Side-chain swaps in a minibinder against a tetratricopeptide repeat protein

The starting design was an 87-residue minibinder with three helices, set against a tetratricopeptide repeat protein from Flavobacteriaceae.

Target sequence: MKNLLLASFIMMTCSIWAQSATGYFDKAMKKAEAGNTKGAIADYTKAISMNSKFVEAYQNRGVAKFKLNDLKGAQADFSKTIELDSMNADAFTGRANVNYKLQNYQGTIEDCTSSLGLNPKDYIAYNLRGLAYNKIGDKKNSCKDFTKAIELGSQSAIKNKATFCK

Starting binder: SEEEAYKRVDQLKEEPEELFKEIYEELETDKEAMLFYKLVSEKIAKLMKEKPEDISPPELAERMIDVLKEAYEEVKEVSAADKKKNN

Computed backbone of the complex, before any changes:
Amino acid sequence: MKNLLLASFIMMTCSIWAQSATGYFDKAMKKAEAGNTKGAIADYTKAISMNSKFVEAYQNRGVAKFKLNDLKGAQADFSKTIELDSMNADAFTGRANVNYKLQNYQGTIEDCTSSLGLNPKDYIAYNLRGLAYNKIGDKKNSCKDFTKAIELGSQSAIKNKATFCK
Amino acid sequence: SEEEAYKRVDQLKEEPEELFKEIYEELETDKEAMLFYKLVSEKIAKLMKEKPEDISPPELAERMIDVLKEAYEEVKEVSAADKKKNN
């Protein structure tokens, strides 16, 4: 049957295209390590074009875009990472950082909360959520989060609590 | 841009698939179709062992196209030899 043989051919070639995506991903990681952030983004983009479900390529491209202050691009890439892997605490924290810089403080709170549901000892997420609560005027939850971040070892939350919780 | 890059790779992926369809319509018997598929499967397996991660997308598409063309030519050589034996 033509349809069965065509489908089998497509499945065989999908494996080849997936291997090509890994090659571009590895090149991107080497460029990122060397400080070539723009070159890394280009190669992550090629990896994604070869494999549109390449979770790690979206995540790492999001980090690279954030480093270059491409906040909207980073937001989209972290959102895609979460869509493909909803258990990725780092992607939620990454998007929370982007949202905070975009002054989307409610989005920051939501993403930090999701990250803490997956990794409840992440004092970076507690500190960031505390900052976002402060920005929306929720002093009670802000100071509760700074206190929790301090308990977990955050040095920056000590300063934040002293500054914002008097 | 990223959207344009996705478009070009999608086109590269479609070229071997469209050629597969075209060649399949030129195969005259089920025996030819099964031999074609067997040869394509063997040649694709060999390509997978050649580290596709090191090959550019346009070159990968070209190699897949070459696999299809070579398999078709081999099928038609077998069919021609069979016709000579029957004459």

The binder's helices gathered around a largely hydrophobic helical stretch of the target, including Leu5, Phe9, Met12, Ile16 and Trp17. The binder's first helix also reached target Ser49 and Arg61, while the loop before its third helix lay beside target Gln19 and Gly23. Every structure and binding outcome here was computed, and none was measured.

1. Following S56E, the binder was predicted to hold the target more tightly than the starting design did. Ser56, in the binder's loop, had only grazed target Tyr24. The longer, negatively charged glutamate formed a salt bridge with target Lys46, which probably accounted for the gain. This variant became the current lead.

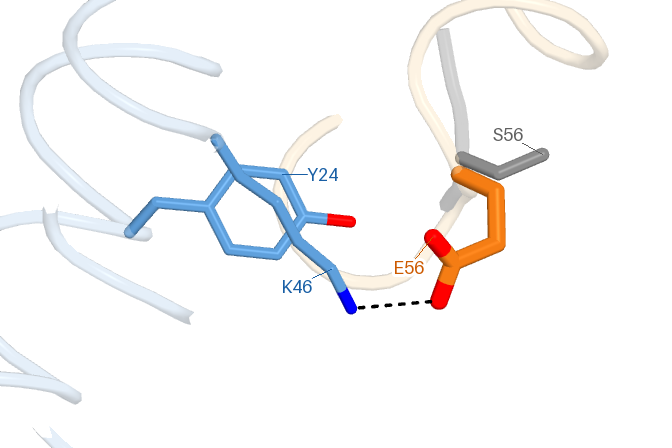
S56E beside target Tyr24 and Lys46, with the old binder laid onto the new pose; close-ups show the old side chain in gray, the new in orange and target residues in blue. These views use one predicted model apiece and draw its polar contacts as dashes; only those that persist from model to model count as bonds in the text.

2. What L68D produced in the model was far weaker binding. Leu68, on the binder's third helix, had rested against target Phe9, whereas aspartate found no lasting partner. Binder Pro16 also lost touch with that ring. A short, charged side chain was probably a poor fit beside such a hydrophobic surface, and the lead kept its leucine.

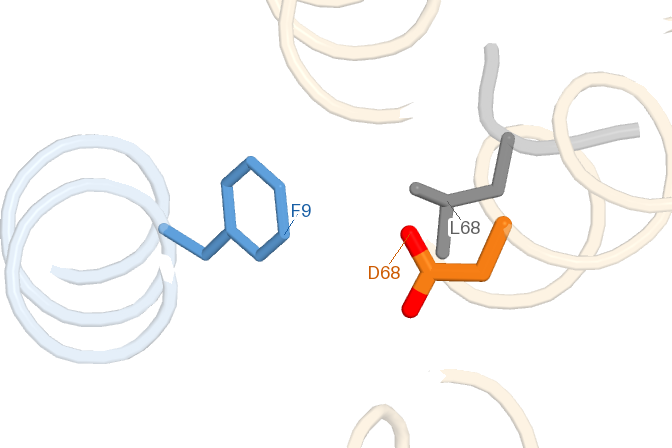
L68D beside target Phe9.

3. For predicted binding, D54F with A61L was strongly detrimental. Asp54 in the binder's loop had formed a salt bridge with target Lys27, and Ala61 on the third helix had brushed target Trp17. Neither replacement kept a stable contact. Losing the charge pair was a plausible cost, though the two effects could not be separated. Both swaps were dropped.

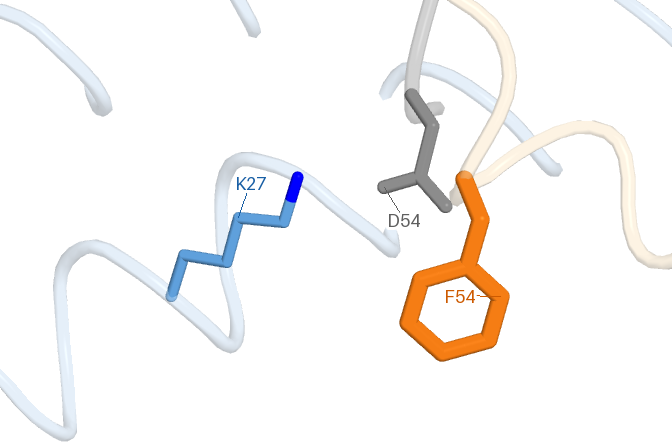
D54F beside target Lys27.

4. In silico, P16L with Y24L raised affinity by a large margin. Both sat on the binder's first helix. Leu16 kept proline's contact with target Phe9 and added Trp17. Leu24 lay against target Lys2, as the tyrosine had, but also hydrogen-bonded to it through the backbone and reached target Leu5. Fuller hydrophobic packing likely helped, with each swap's share unknown. The pair entered the current lead alongside S56E.

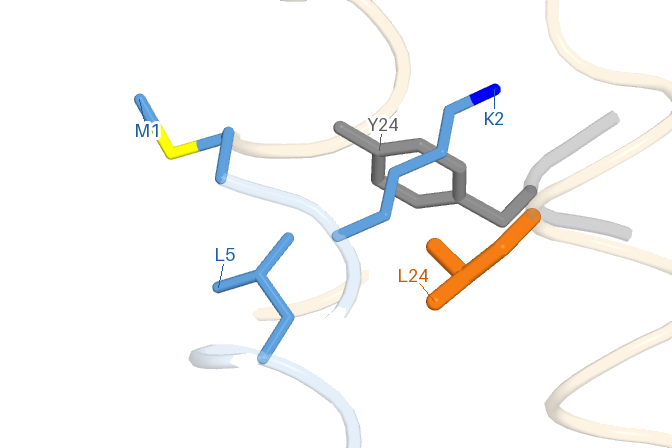
Y24L with target Met1, Lys2 and Leu5.

5. After Y6F and Y37F, the binder was expected to bind about as tightly as the current lead. Removing the hydroxyls cost hydrogen bonds from binder position 6, on the first helix, to target Arg61 and from position 37, on the second, to target Ser8. Both rings kept their packing partners, suggesting that those bonds added little. The lead retained its tyrosines.

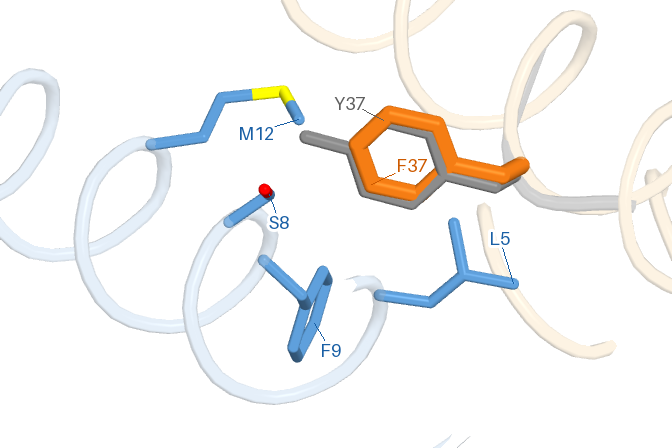
Y37F among target Leu5, Ser8, Phe9 and Met12.

6. Together, I55Y and E56F produced weaker predicted binding. In the binder's loop, position 55 kept its backbone hydrogen bond to target Tyr24 and gained nothing from the ring. Phe56 lay against target Lys46 but could not pair with its charge. That missing salt bridge was the likelier cause, given the result for S56E, although the tyrosine may have contributed. Neither swap was kept.

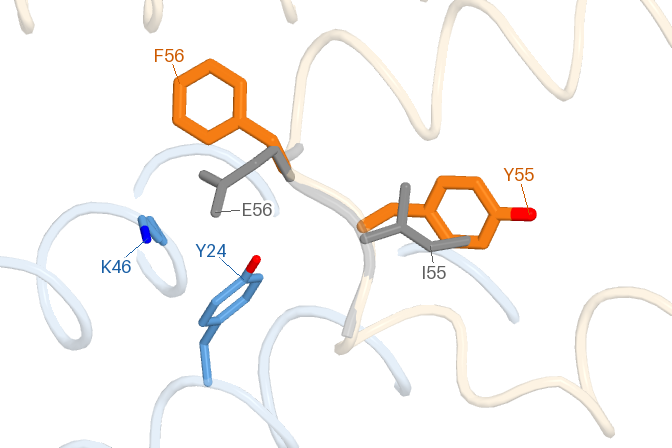
E56F and I55Y with target Tyr24 and Lys46.

7. For modelled binding, P52T was essentially neutral. The binder's loop proline had touched target Ile16 and Gln19. Threonine stayed against Ile16 and hydrogen-bonded to Gln19 and the backbone of target Ser20. Those bonds may only have offset the loss of proline's rigidity or the cost of displacing water. The lead was unchanged.

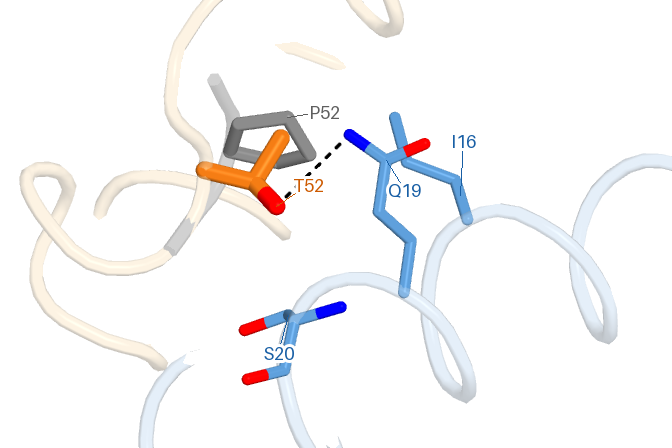
P52T near target Ile16, Gln19 and Ser20.

8. In silico, Y37Q with E56D left affinity about where it was. Binder Gln37 kept the contact with target Leu5 and the hydrogen bond to Ser8, but gave up the ring's packing against Ser8, Phe9 and Met12. Binder Asp56 preserved the salt bridge to target Lys46. Apparently the ring was dispensable and a shorter acid could serve. Neither swap was carried forward.

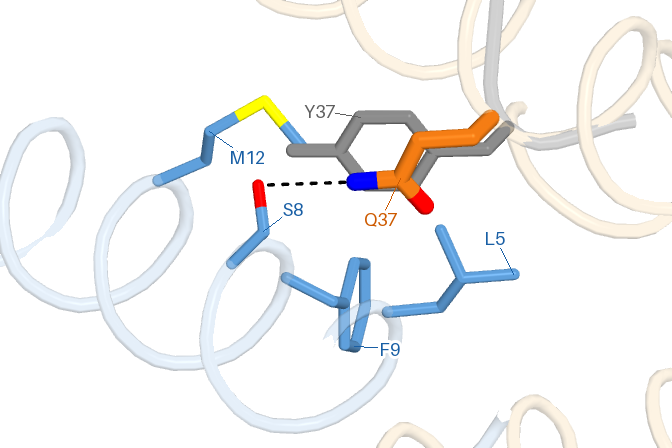
Y37Q among target Leu5, Ser8, Phe9 and Met12.

9. Following I44N and L60G, the binder was predicted to bind less tightly. On its second helix, Ile44 had covered target Phe9 and Met12, while the polar asparagine sat against Met12 and Ile16. On its third, glycine lost Leu60's contacts with target Ile16 and Trp17, and may have loosened the helix too. Either loss of hydrophobic surface could have hurt, and both swaps were discarded.

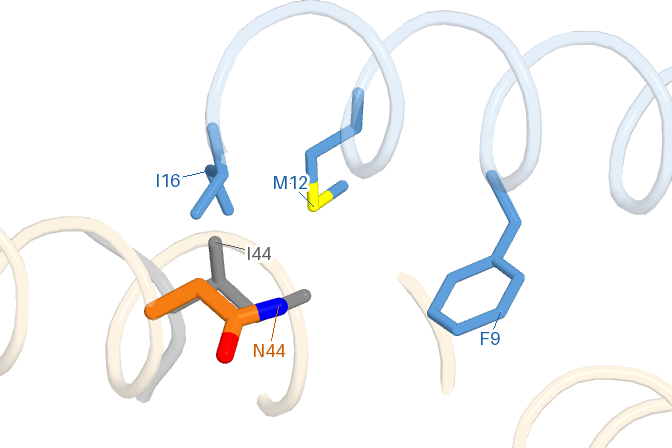
I44N with target Phe9, Met12 and Ile16.

10. What V9D and L16F produced was much weaker computed binding. On the binder's first helix, Asp9 kept valine's contact with target Ser49 and added a hydrogen bond, while Phe16 touched target Thr13 as well as Phe9 and Trp17. These gains did not explain the drop. A partly buried charge or a crowding ring may have disturbed the helix, since binder Tyr6, Glu17 and Phe20 each lost a contact. The lead stood.

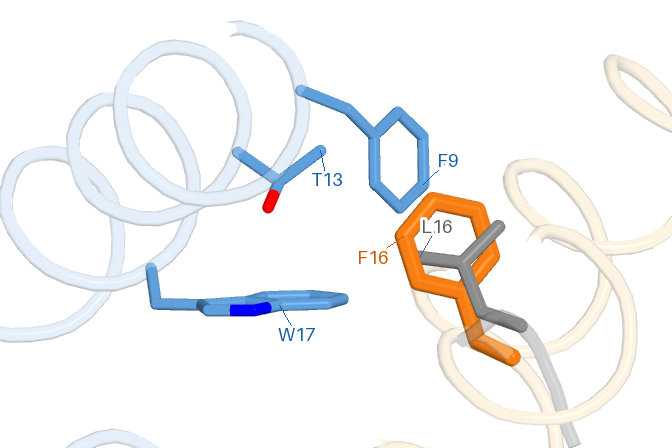
L16F with target Phe9, Thr13 and Trp17.

11. For predicted binding, V9A with E25N was detrimental. Binder Ala9 still met target Ser49, and position 25, farther along the same helix, skimmed target Lys2 before and after. The direct contacts therefore said little. Elsewhere, hydrogen bonds from binder Tyr6 to target Arg61 and from binder Lys13 to the backbone of target Met50 disappeared, hinting that valine had helped seat the helix. Neither swap was adopted.

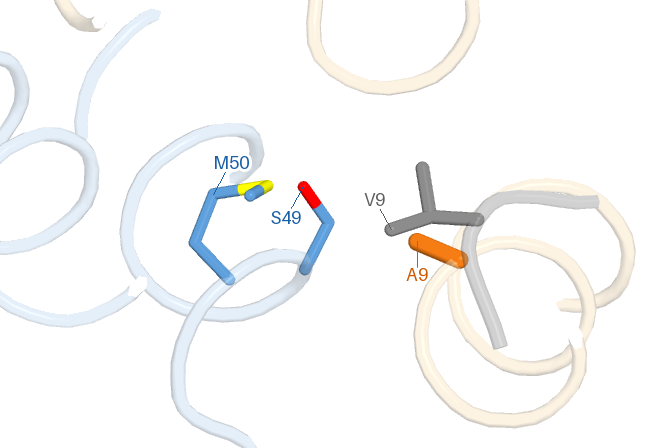
V9A beside target Ser49 and Met50.

12. In silico, L16M made no appreciable difference to affinity. The binder's methionine covered target Phe9 and Trp17, as leucine had, and also reached Thr13. The site seemed to accept another flexible hydrophobic side chain without rewarding the extra reach. Leucine stayed in the lead.

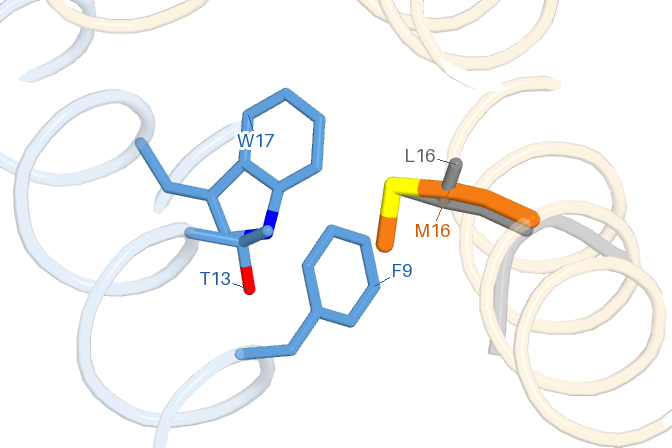
L16M with target Phe9, Thr13 and Trp17.

13. With L16E and I55K, the binder was expected to bind far less tightly. Binder Glu16 remained against target Phe9 but lost Trp17, whereas Lys55 in the loop kept the backbone hydrogen bond to target Tyr24. This pointed to the charge at a hydrophobic site as the main problem, although neither swap was tried alone. Both were set aside.

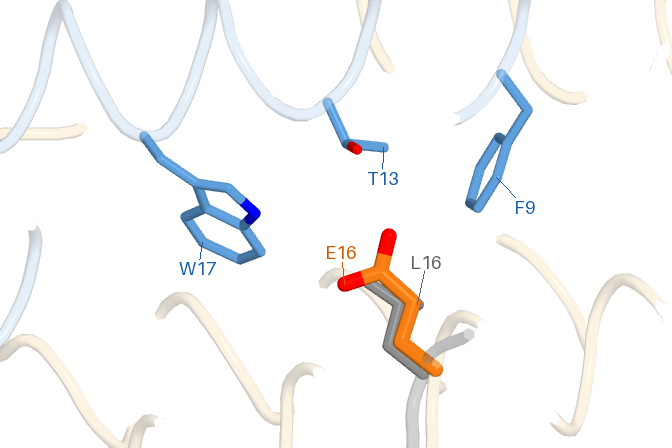
L16E with target Phe9, Thr13 and Trp17.

14. F20Y and D54L together produced weaker binding in the model. On the binder's first helix, Tyr20 kept the ring's contacts with target Leu5, Leu6 and Phe9 and added a hydrogen bond to the backbone of that Leu5. Binder Leu54 gave up the salt bridge to target Lys27 for a glancing contact with Tyr24. Both variants lacking Asp54 had fared poorly, suggesting that the bridge mattered, but each carried a second swap. The lead did not change.

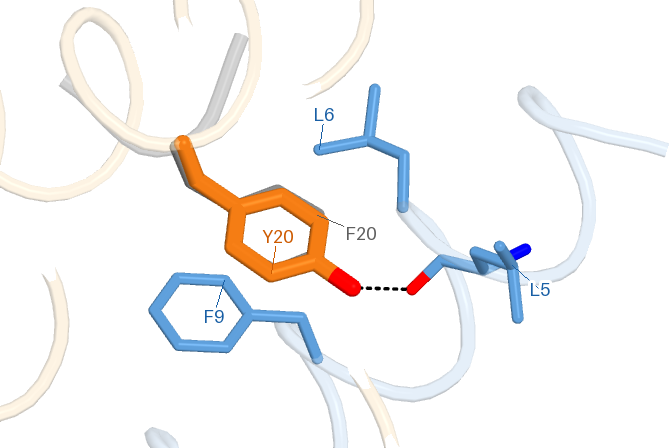
F20Y against target Leu5, Leu6 and Phe9.

15. For computed binding, E25R was roughly neutral. Binder position 25 made only marginal contact with target Lys2, whether it held glutamate or arginine. Reversing a charge to so little effect suggested that this spot contributed little in the current lead, which kept its glutamate.

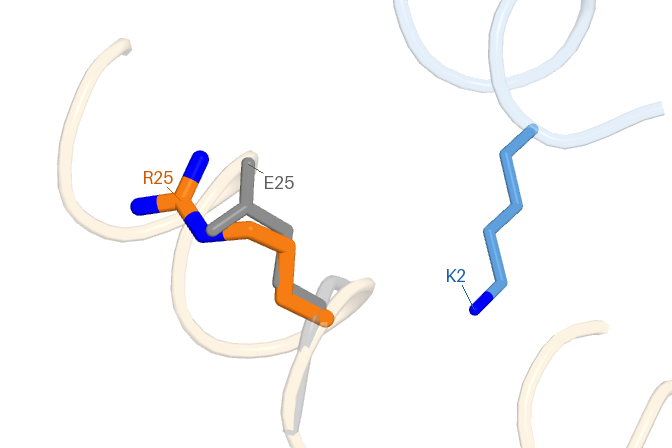
E25R near target Lys2.

16. In silico, A61Y lowered affinity. The binder's alanine had lightly touched target Trp17, but tyrosine settled against nothing on the target. Other contacts shifted, with binder Leu47 leaving target Ile16 and binder Met48 losing its backbone hydrogen bond to target Gln19. The large ring may have been the wrong shape for the space, and it was not retained.

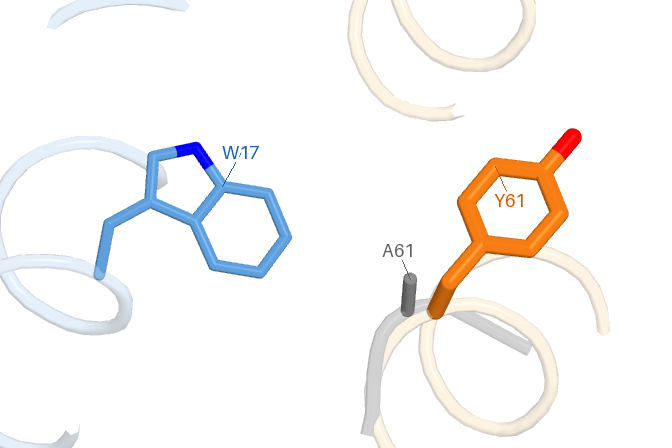
A61Y beside target Trp17.

17. Following E2P and E53Y, the binder was predicted to grip the target less tightly. Near the start of its first helix, proline gave up Glu2's salt bridges to target Arg61 and Lys65. In its loop, Tyr53 stayed against target Gly23 and kept a backbone hydrogen bond to Lys27, but lost the one to Tyr24. Either set of polar losses could have been responsible, and both swaps were dropped.

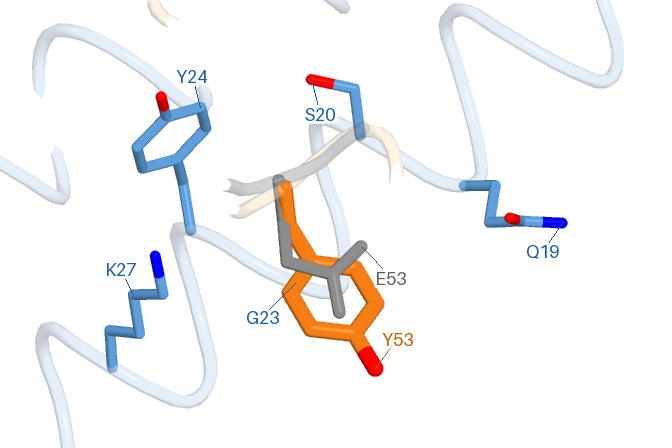
E53Y with target Gln19, Ser20, Gly23, Tyr24 and Lys27.

18. What A5L and A61I produced was tighter predicted binding. Ala5 on the binder's first helix had lacked a lasting contact, while leucine reached target Thr45 and Ser49. Binder Ile61 turned alanine's light touch on target Trp17 into packing against both Trp17 and Met50. Its compact, branched shape may have fitted where leucine and tyrosine had not, though the credit could not be divided between the swaps. Both joined the lead.

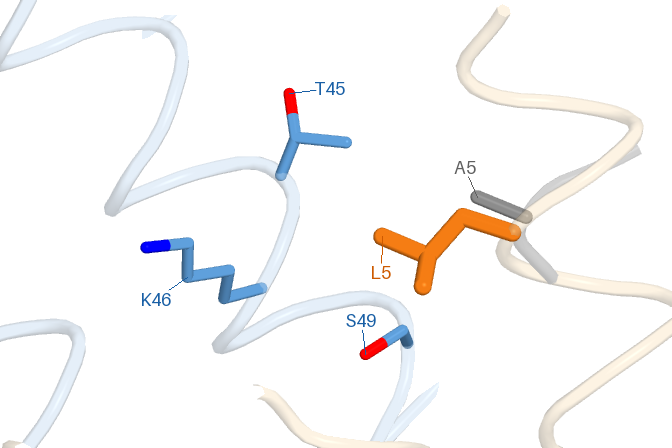
A5L with target Thr45, Lys46 and Ser49.

Variant 18 was the best overall. It carried A5L, P16L, Y24L, S56E and A61I, and its predicted binding was far better than that of the starting design.

Final binder: SEEELYKRVDQLKEELEELFKEILEELETDKEAMLFYKLVSEKIAKLMKEKPEDIEPPELIERMIDVLKEAYEEVKEVSAADKKKNN

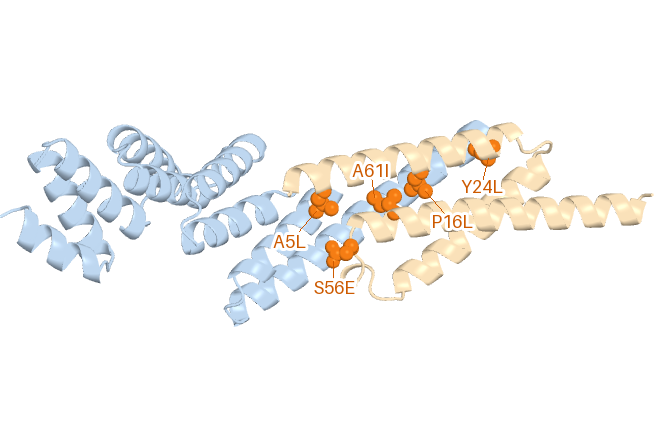
The final complex, with the target in pale blue, the binder in pale orange and the side chains that differ from the start as orange spheres.

Above all, the predictions favored hydrophobic cover along the target helix from Leu5 to Trp17. Binder Leu68 against target Phe9 was the clearest single case, and leucine or methionine suited binder position 16, between target Phe9 and Trp17. Binder Phe20, Leu24, Ile44 and Leu60 appeared to support this surface, with binder Leu5 and Ile61 extending the packing toward target Ser49 and Met50, although the evidence for these came from paired swaps.

Around that core, the predictions favored acids facing the target's positive charges: glutamate or aspartate at binder position 56 for target Lys46, and probably binder Asp54 for target Lys27 and binder Glu2 for target Arg61 and Lys65. Binder positions 6, 25, 37 and 52 tolerated the swaps tried, and extra hydrogen bonds did not reliably help. The changes to avoid in the binder were aspartate at 68, tyrosine at 61 and, less certainly, a charge at 16, a smaller or charged replacement for Val9, and the loss of hydrophobic side chains at 44 and 60.